Client: The target is DNA ligase: MAKHDLREYRDKRRSSNTSEPMGDASASEPSGDASTTGKRGKAEEPVFVIQRHEATNLHFDFRLEIDGVLVSWAVPKGPSLDPSTKRLAHRTEDHPLDYADFEGRIGEGYGAGTVIVWDTGTFANATEIDGDSVSASQGLDDGHLVVDLHGEKLSGAFALTQTKLNGDPANWLLVKVDDSGADRRRKPTSTQNESVLSGRGNDDI

The starting nanobody, numbered sequentially, is: QVQLVESGGGLVQPGRSLRLSCAASGYTIRYASLAWYRQAPGKQRELVASILTGRRISYADSVKGRFTISRDNGKNTVYLQMNSLKPEDTAVYYCNVGSLQYWGQGTQVTVSS

Folding the sequences together gives this model.
């Protein structure tokens, strides 16, 4: 059984009239008849996106391209630049890659509210377990990821670590690594709430 | 408001080249999914070329090696360089931004003797 498929994503959206991408031919595979350069081993850096989702409760969706999908966490308070701050990150269903630039209003049903792309860019996997570099896919399986973000608002490394509490594999923590991208004073989730794509805020959607 | 303005279409002889442009305003293309689609008379609209999430480039088999999608982030403009044009490339070409969210009005390309 494929580790990352979009069945849960699609199931939650089939009963609603949504404008969200469904991830058909473009989710984890080339579009149409297009060919890719993947055969030559020339790798593109994977994408990250952080979407600000103003629903019943505000949260940020932290998404990483791993194995052809957007592995996703809901982060109610959003990422922090302060390495001493631990943010709850609840893993949610994987999303299709073409969701990475989605902005819009989600009507009634699952996830109703407005969505903007708060930050985006690429990331480099920096995950080490017991001193050994491991892939992002392996880090995800082992419950520990470190990703070095190259975004418009965020830069530097963030760690995602699965908690041991209650046995729930969806419960993780998001923590800023203390590097040149850290900043104990700036709170971009409070002060920089416009889309990096359109310049709009959630109220403008 | 997002606006996409295509240009560069026209009538050309087989074997010649055209360059299509799509200037975007109200939207930053640097991180966006970008695509060119085309629709010939009596046929469904089909994907020609794409840049997924600003980075991953793909082409339809029918244009591979002849067409090149590119962008200029400073001009916020998407391009399609079309070389070695064939009569089968005759179509209205559409710029698409934001994974099917925003479309231009289209520009006609006609390849004929």
């Amino acid at each position: 059984m494929a580790k990352h498929d979009l069945r849960e994503y699609r199931d939650k959206r089939r009963s609603s009239n949504t404008s969200e991408p469904m991830g058909d031919a473009s989710a984890s595979e080339p579009s149409g008849d297009a060919s890719t350069t993947g055969k030559r081993g020339k790798a593109e850096e994977p994408v990250f996106v952080i979407q600000r989702h103003e629903a019943t409760n505000l949260h940020f969706d932290f998404r990483l391209e791993i194995d052809g999908v957007l592995v996703s966490w809901a982060v109610p308070k959003g990422p922090s630049l302060d390495p001493s701050t631990k943010r709850l990150a609840h893993r949610t269903e994987d999303h299709p890659l073409d969701y990475a630039d989605f902005e819009g209003r989600i009507g009634e049903g699952y996830g109703a509210g407005t969505v903007i792309v708060w930050d985006t860019g690429t990331f480099a996997n920096a995950t080490e377990i017991d001193g050994d570099s491991v892939s992002a896919s392996q880090g995800l399986d082992d419950g520990h990821l470190v990703v070095d973000l190259h975004g418009e608002k965020l830069s530097g490394a963030f760690a995602l670590t699965q908690t041991k509490l209650n046995g729930d594999p969806a419960n993780w923590l998001l923590v800023k690594v203390d590097d040149s991208g850290a900043d104990r004073r700036r709170k971009p989730t409070s002060t920089q709430n416009e889309s990096v794509l359109s310049g709009r805020g959630n109220d403008d959607i | 408001q997002v606006q996409l303005v295509e240009s560069g279409g026209g009538l050309v002889q087989p074997g010649r080249s055209l360059r299509l442009s799509c200037a975007a305003s109200g939207y930053t293309i640097r991180y966006a999914s970008l695509a060119w689609y085309r629709q010939a008379p009596g046929k469904q609209r089909e994907l020609v070329a794409s840049i997924l999430t600003g980075r991953r480039i793909s082409y339809a088999d029918s244009v591979k090696g002849r067409f090149t999608i590119s962008r200029d982030n400073g001009k916020n403009t998407v391009y399609l360089q079309m070389n070695s044009l064939k009569p089968e490339d005759t179509a209205v070409y559409y710029c698409n931004v934001g994974s099917l969210q925003y479309w231009g009005q289209g520009t006609q390309v006609t390849v004929s003797s």

Consultant: All structures and binding outcomes here are computed, and none has been tested experimentally.

Client: What do S33N and T53L do in the first round?

Consultant: Together they are predicted to be harmless, so the starting design remains the current lead. Binder N33 keeps a backbone hydrogen bond to target D101 and adds bonds to D101 and the D98 backbone. L53 rests against target V47, E65 and L97, where threonine made little contact. However, the nanobody shifts and its R55 leaves V47, perhaps offsetting the gains.

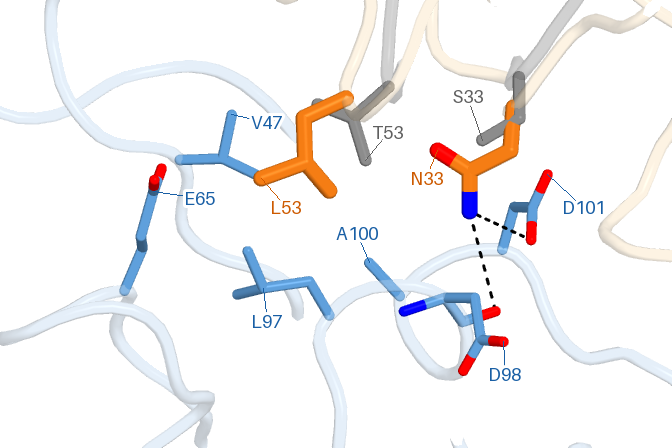
S33N and T53L near target V47, L97 and D101, with old side chains gray, new ones orange and target residues blue. Each close-up shows one of several predicted models, with close polar atoms joined by dashes; the discussion ignores those that don't recur across predictions.

Client: What about Y31L with G98A?

Consultant: That variant is a poorer predicted binder. In CDR1, Y31 lies against target T120, G121, E152 and L197 and hydrogen-bonds to E152. Leucine, shorter and lacking a hydroxyl, keeps only the packing with T120 and E152. Binder position 98 just grazes target D101 either way, so the tyrosine's loss is the likelier cause.

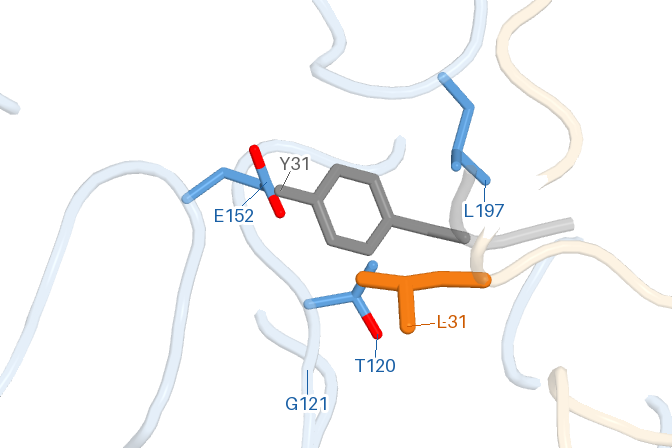
Y31L beside target T120, G121, E152 and L197.

Client: And G26K with Y27R?

Consultant: The pair is predicted to be very harmful, leaving no reliable binding pose. Binder G26 only brushes target S198, but Y27 packs against target L197. A charged arginine may be a poor substitute for a ring on that leucine.

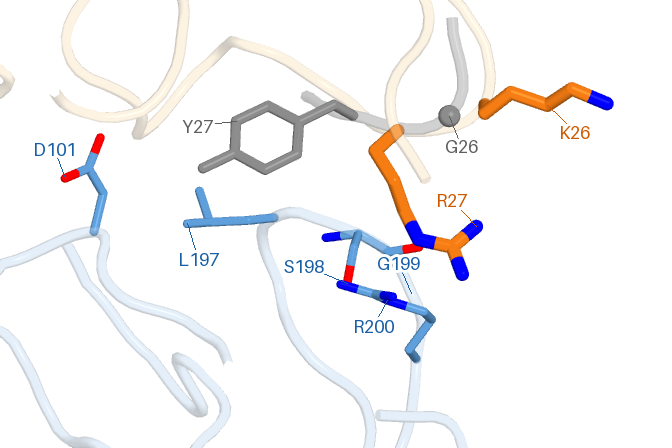
Y27R and G26K laid onto the earlier pose, near target L197 and S198.

Client: Suppose Y27R comes with R56N and S99N?

Consultant: This is a far poorer predicted binder, with no trustworthy pose. Besides removing the Y27 ring, it gives up R56's salt bridge to target E65 and alters S99, which hydrogen-bonds to target D101 and the D98 backbone. Any of these could matter.

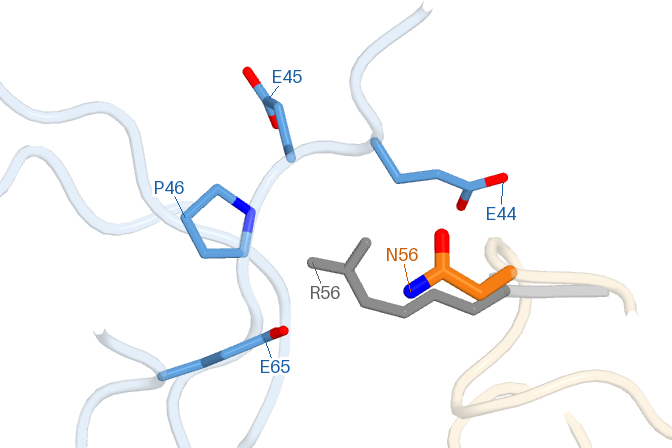
R56N laid onto the earlier pose, near target E44 and E65.

Client: How does G26K fare with T53V?

Consultant: They give a better predicted binder, which becomes the current lead. Valine replaces threonine's hydroxyl with a methyl and settles against target A100, a plausible nonpolar match, while K26 only skims target L197 and S198. As the nanobody shifts, its Y27 gains contact with S198 and its Q101 with target E103. Binder T28 loses one bond to L197, and R55 loses its bonds to target E44 and E45, so the contacts explain the gain only partly.

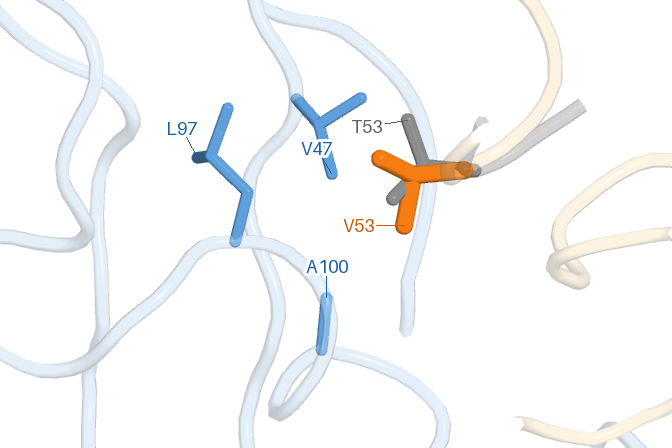
T53V beside target V47, L97 and A100.

Client: What happens with S33Y and S99N?

Consultant: They are predicted to be severely harmful, and the pose becomes uncertain. Both binder serines hydrogen-bond to target D101, and S99 also reaches the D98 backbone. Larger side chains may disturb this arrangement, though either change could be responsible.

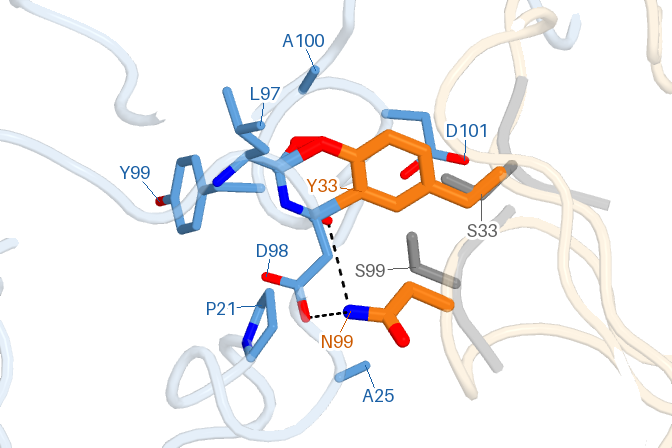
S33Y and S99N near target D98 and D101.

Client: And R56V with G98K?

Consultant: The result is a poorer predicted binder. Valine cannot reproduce R56's salt bridge to target E65 and largely loses its packing on L97. Binder K98 hardly reaches target D98. In the shifted pose, binder S99 trades its bond to the D98 backbone for one to D101's, and binder Q101 lets go of target E103. Either loop could account for the decline.

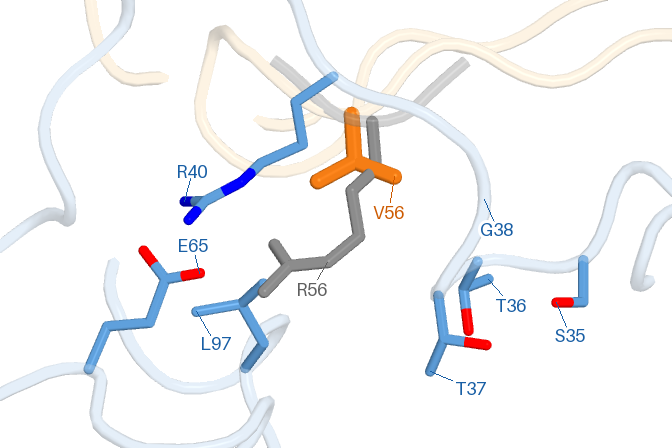
R56V near target R40, E65 and L97.

Client: What about Y27R with V53A?

Consultant: Predicted binding is far poorer, with no dependable pose. Alanine trims the binder side chain that meets target A100, and arginine replaces the ring lying on target L197 and S198. Y27R recurs in these collapses, which makes it suspect, although it never appears alone.

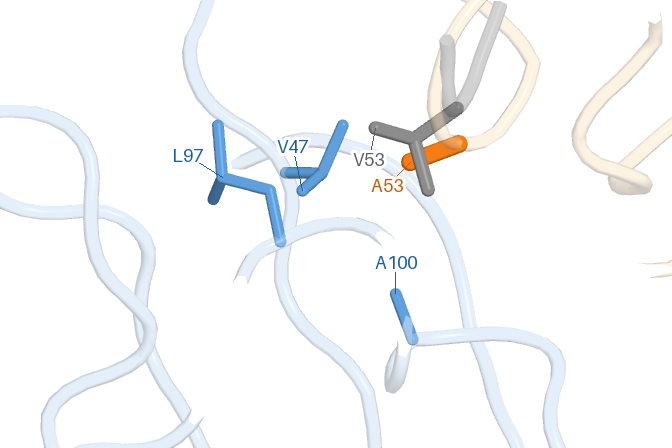
V53A beside target V47, L97 and A100.

Client: What does S33A do by itself?

Consultant: It is predicted to be harmless, and the current lead stays. Alanine loses the side-chain hydrogen bond to target D101 but keeps the backbone one, suggesting that the hydroxyl is dispensable. The pose shifts, costing binder L52 and Q101 some packing without an evident penalty.

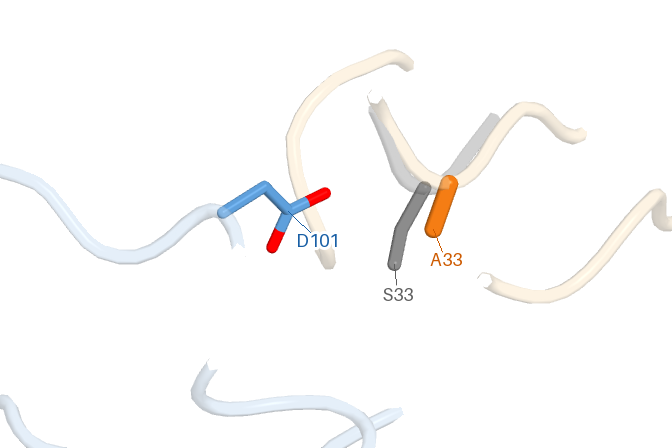
S33A beside target D101.

Client: And K26L?

Consultant: Predicted binding is essentially unchanged, so K26 stays. Both side chains merely skim target L197 and S198, although binder L52 loses its packing on target L97 and D98. The earlier gain apparently does not require a positive charge here.

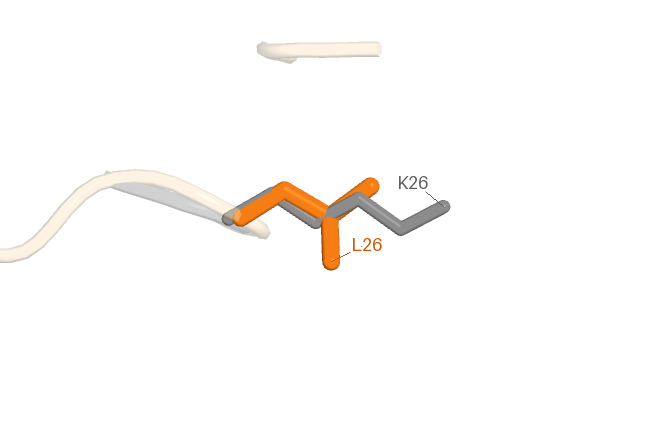
K26L, with no target residue close enough to draw.

Client: How about T28L with S33Y?

Consultant: This pair is predicted to be neutral and is not kept. Binder L28 retains the backbone-to-backbone bond with target L197 and adds packing there. Y33 keeps its backbone bond to target D101, loses the side-chain bond and reaches target A25, while binder V53 leaves A100. Since tyrosine can fit at 33, S99N becomes the likelier cause of the earlier S33Y and S99N result.

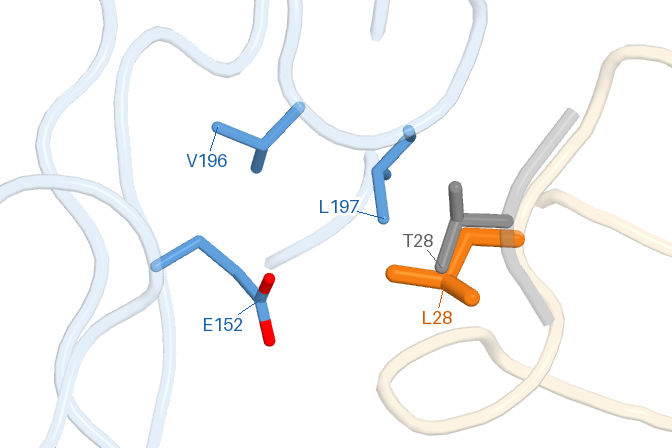
T28L near target E152, V196 and L197.

Client: What does R56Y do?

Consultant: This change is predicted to be helpful and joins the current lead. In CDR2, tyrosine swaps the salt bridge with target E65 for a hydrogen bond and packs against P30, E65 and L97. Neighboring binder R55 gains packing on target E45 and P46 and a bond to the E45 backbone, though binder S33 loses its side-chain bond and V53 leaves A100. A broad ring with a polar tip seems to suit this mixed surface, offering reach and bonding that valine lacks.

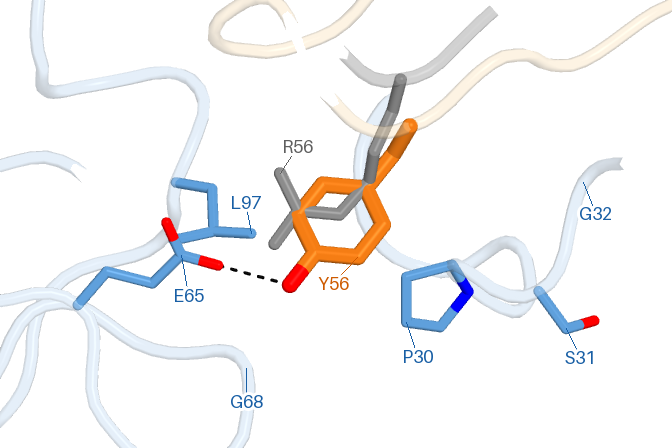
R56Y beside target P30, E65 and L97.

Client: And Y27K, Y31R and S33T together?

Consultant: They make a much poorer predicted binder with no credible pose. Both CDR1 rings that cover target L197 give way to flexible, charged chains. That seems likelier to matter than threonine at binder position 33, which has accepted varied side chains.

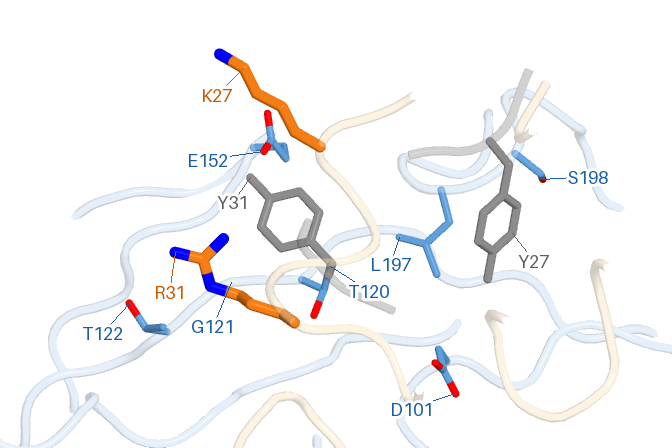
Y31R and Y27K near target T120, E152, L197 and S198.

Client: What about T28R, S58N and Y59H?

Consultant: The trio yields a better predicted binder, and all three enter the current lead. Binder R28 keeps the backbone bond with target L197, adds a salt bridge and packing with E152, and hydrogen-bonds to the V196 backbone. N58 has no stable contact, and H59 only brushes target T36. Arginine's reach and charge are the likeliest explanation, though its effect is not isolated.

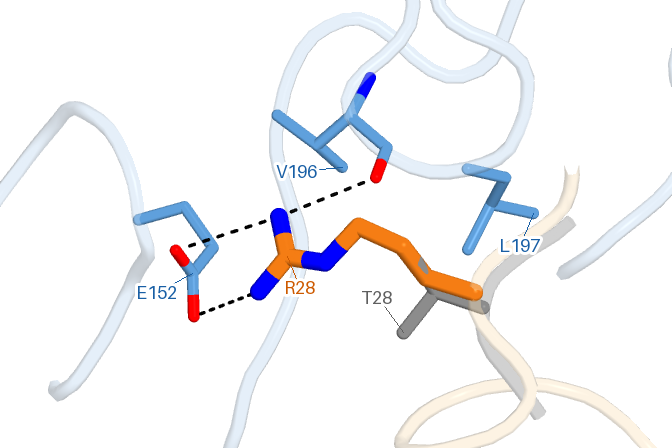
T28R beside target E152, V196 and L197.

Client: And L52K with H59Y?

Consultant: These are predicted to be harmless, with no gain, so the current lead stands. Binder K52 exchanges leucine's packing on target L97 and D98 for a salt bridge with D98, apparently an even trade. Restoring Y59 removes only the faint contact with target T36.

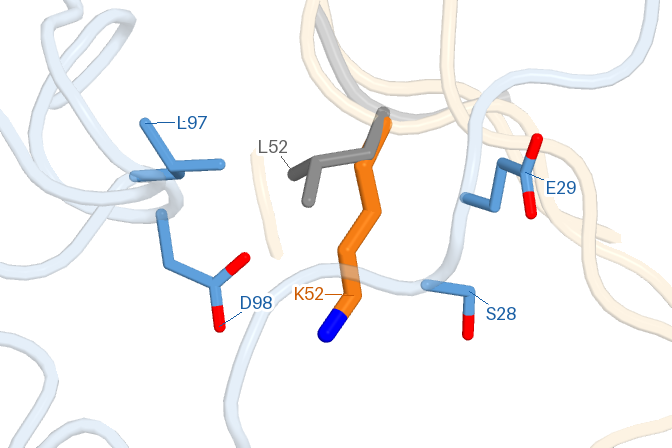
L52K near target L97 and D98.

Client: Which design is best overall?

Consultant: The one carrying G26K, T28R, T53V, R56Y, S58N and Y59H is a far better predicted binder than the start, with a confidently modeled interface: QVQLVESGGGLVQPGRSLRLSCAASKYRIRYASLAWYRQAPGKQRELVASILVGRYINHADSVKGRFTISRDNGKNTVYLQMNSLKPEDTAVYYCNVGSLQYWGQGTQVTVSS

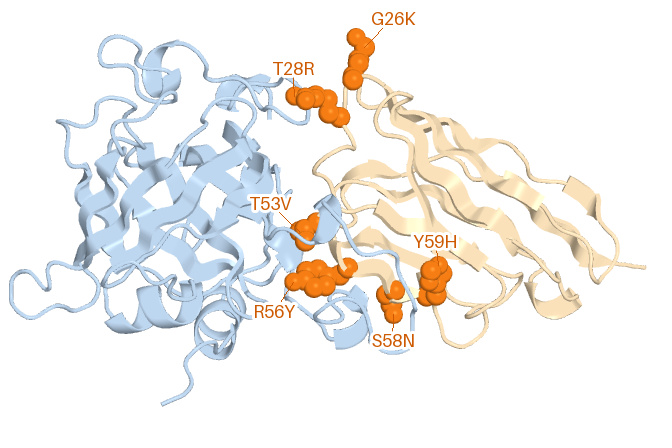
The final complex, with the target pale blue, the binder pale orange and the changed side chains as orange spheres.

Client: What does this target want from a binder?

Consultant: The predictions favor aromatic packing combined with polar groups that reach its acidic residues. In CDR1, that means Y27 and Y31 against target L197, with Y31 and R28 bonding to E152. In CDR2, they favor Y56 across target P30, E65 and L97, R55 bridging to E65, and nonpolar V53, which ends up against V47. In CDR3, small, polar S99 bonds to target D98 and D101, while binder Q101 engages E103 and Y102 bonds to R200.

Binder positions 26, 33 and 52 look more tolerant. The predictions argue against replacing Y27 or Y31, valine at 56, and probably asparagine at 99, though these warnings all come from combined changes. Positive charge looks useful where it reaches a carboxylate, but not in place of the rings covering L197.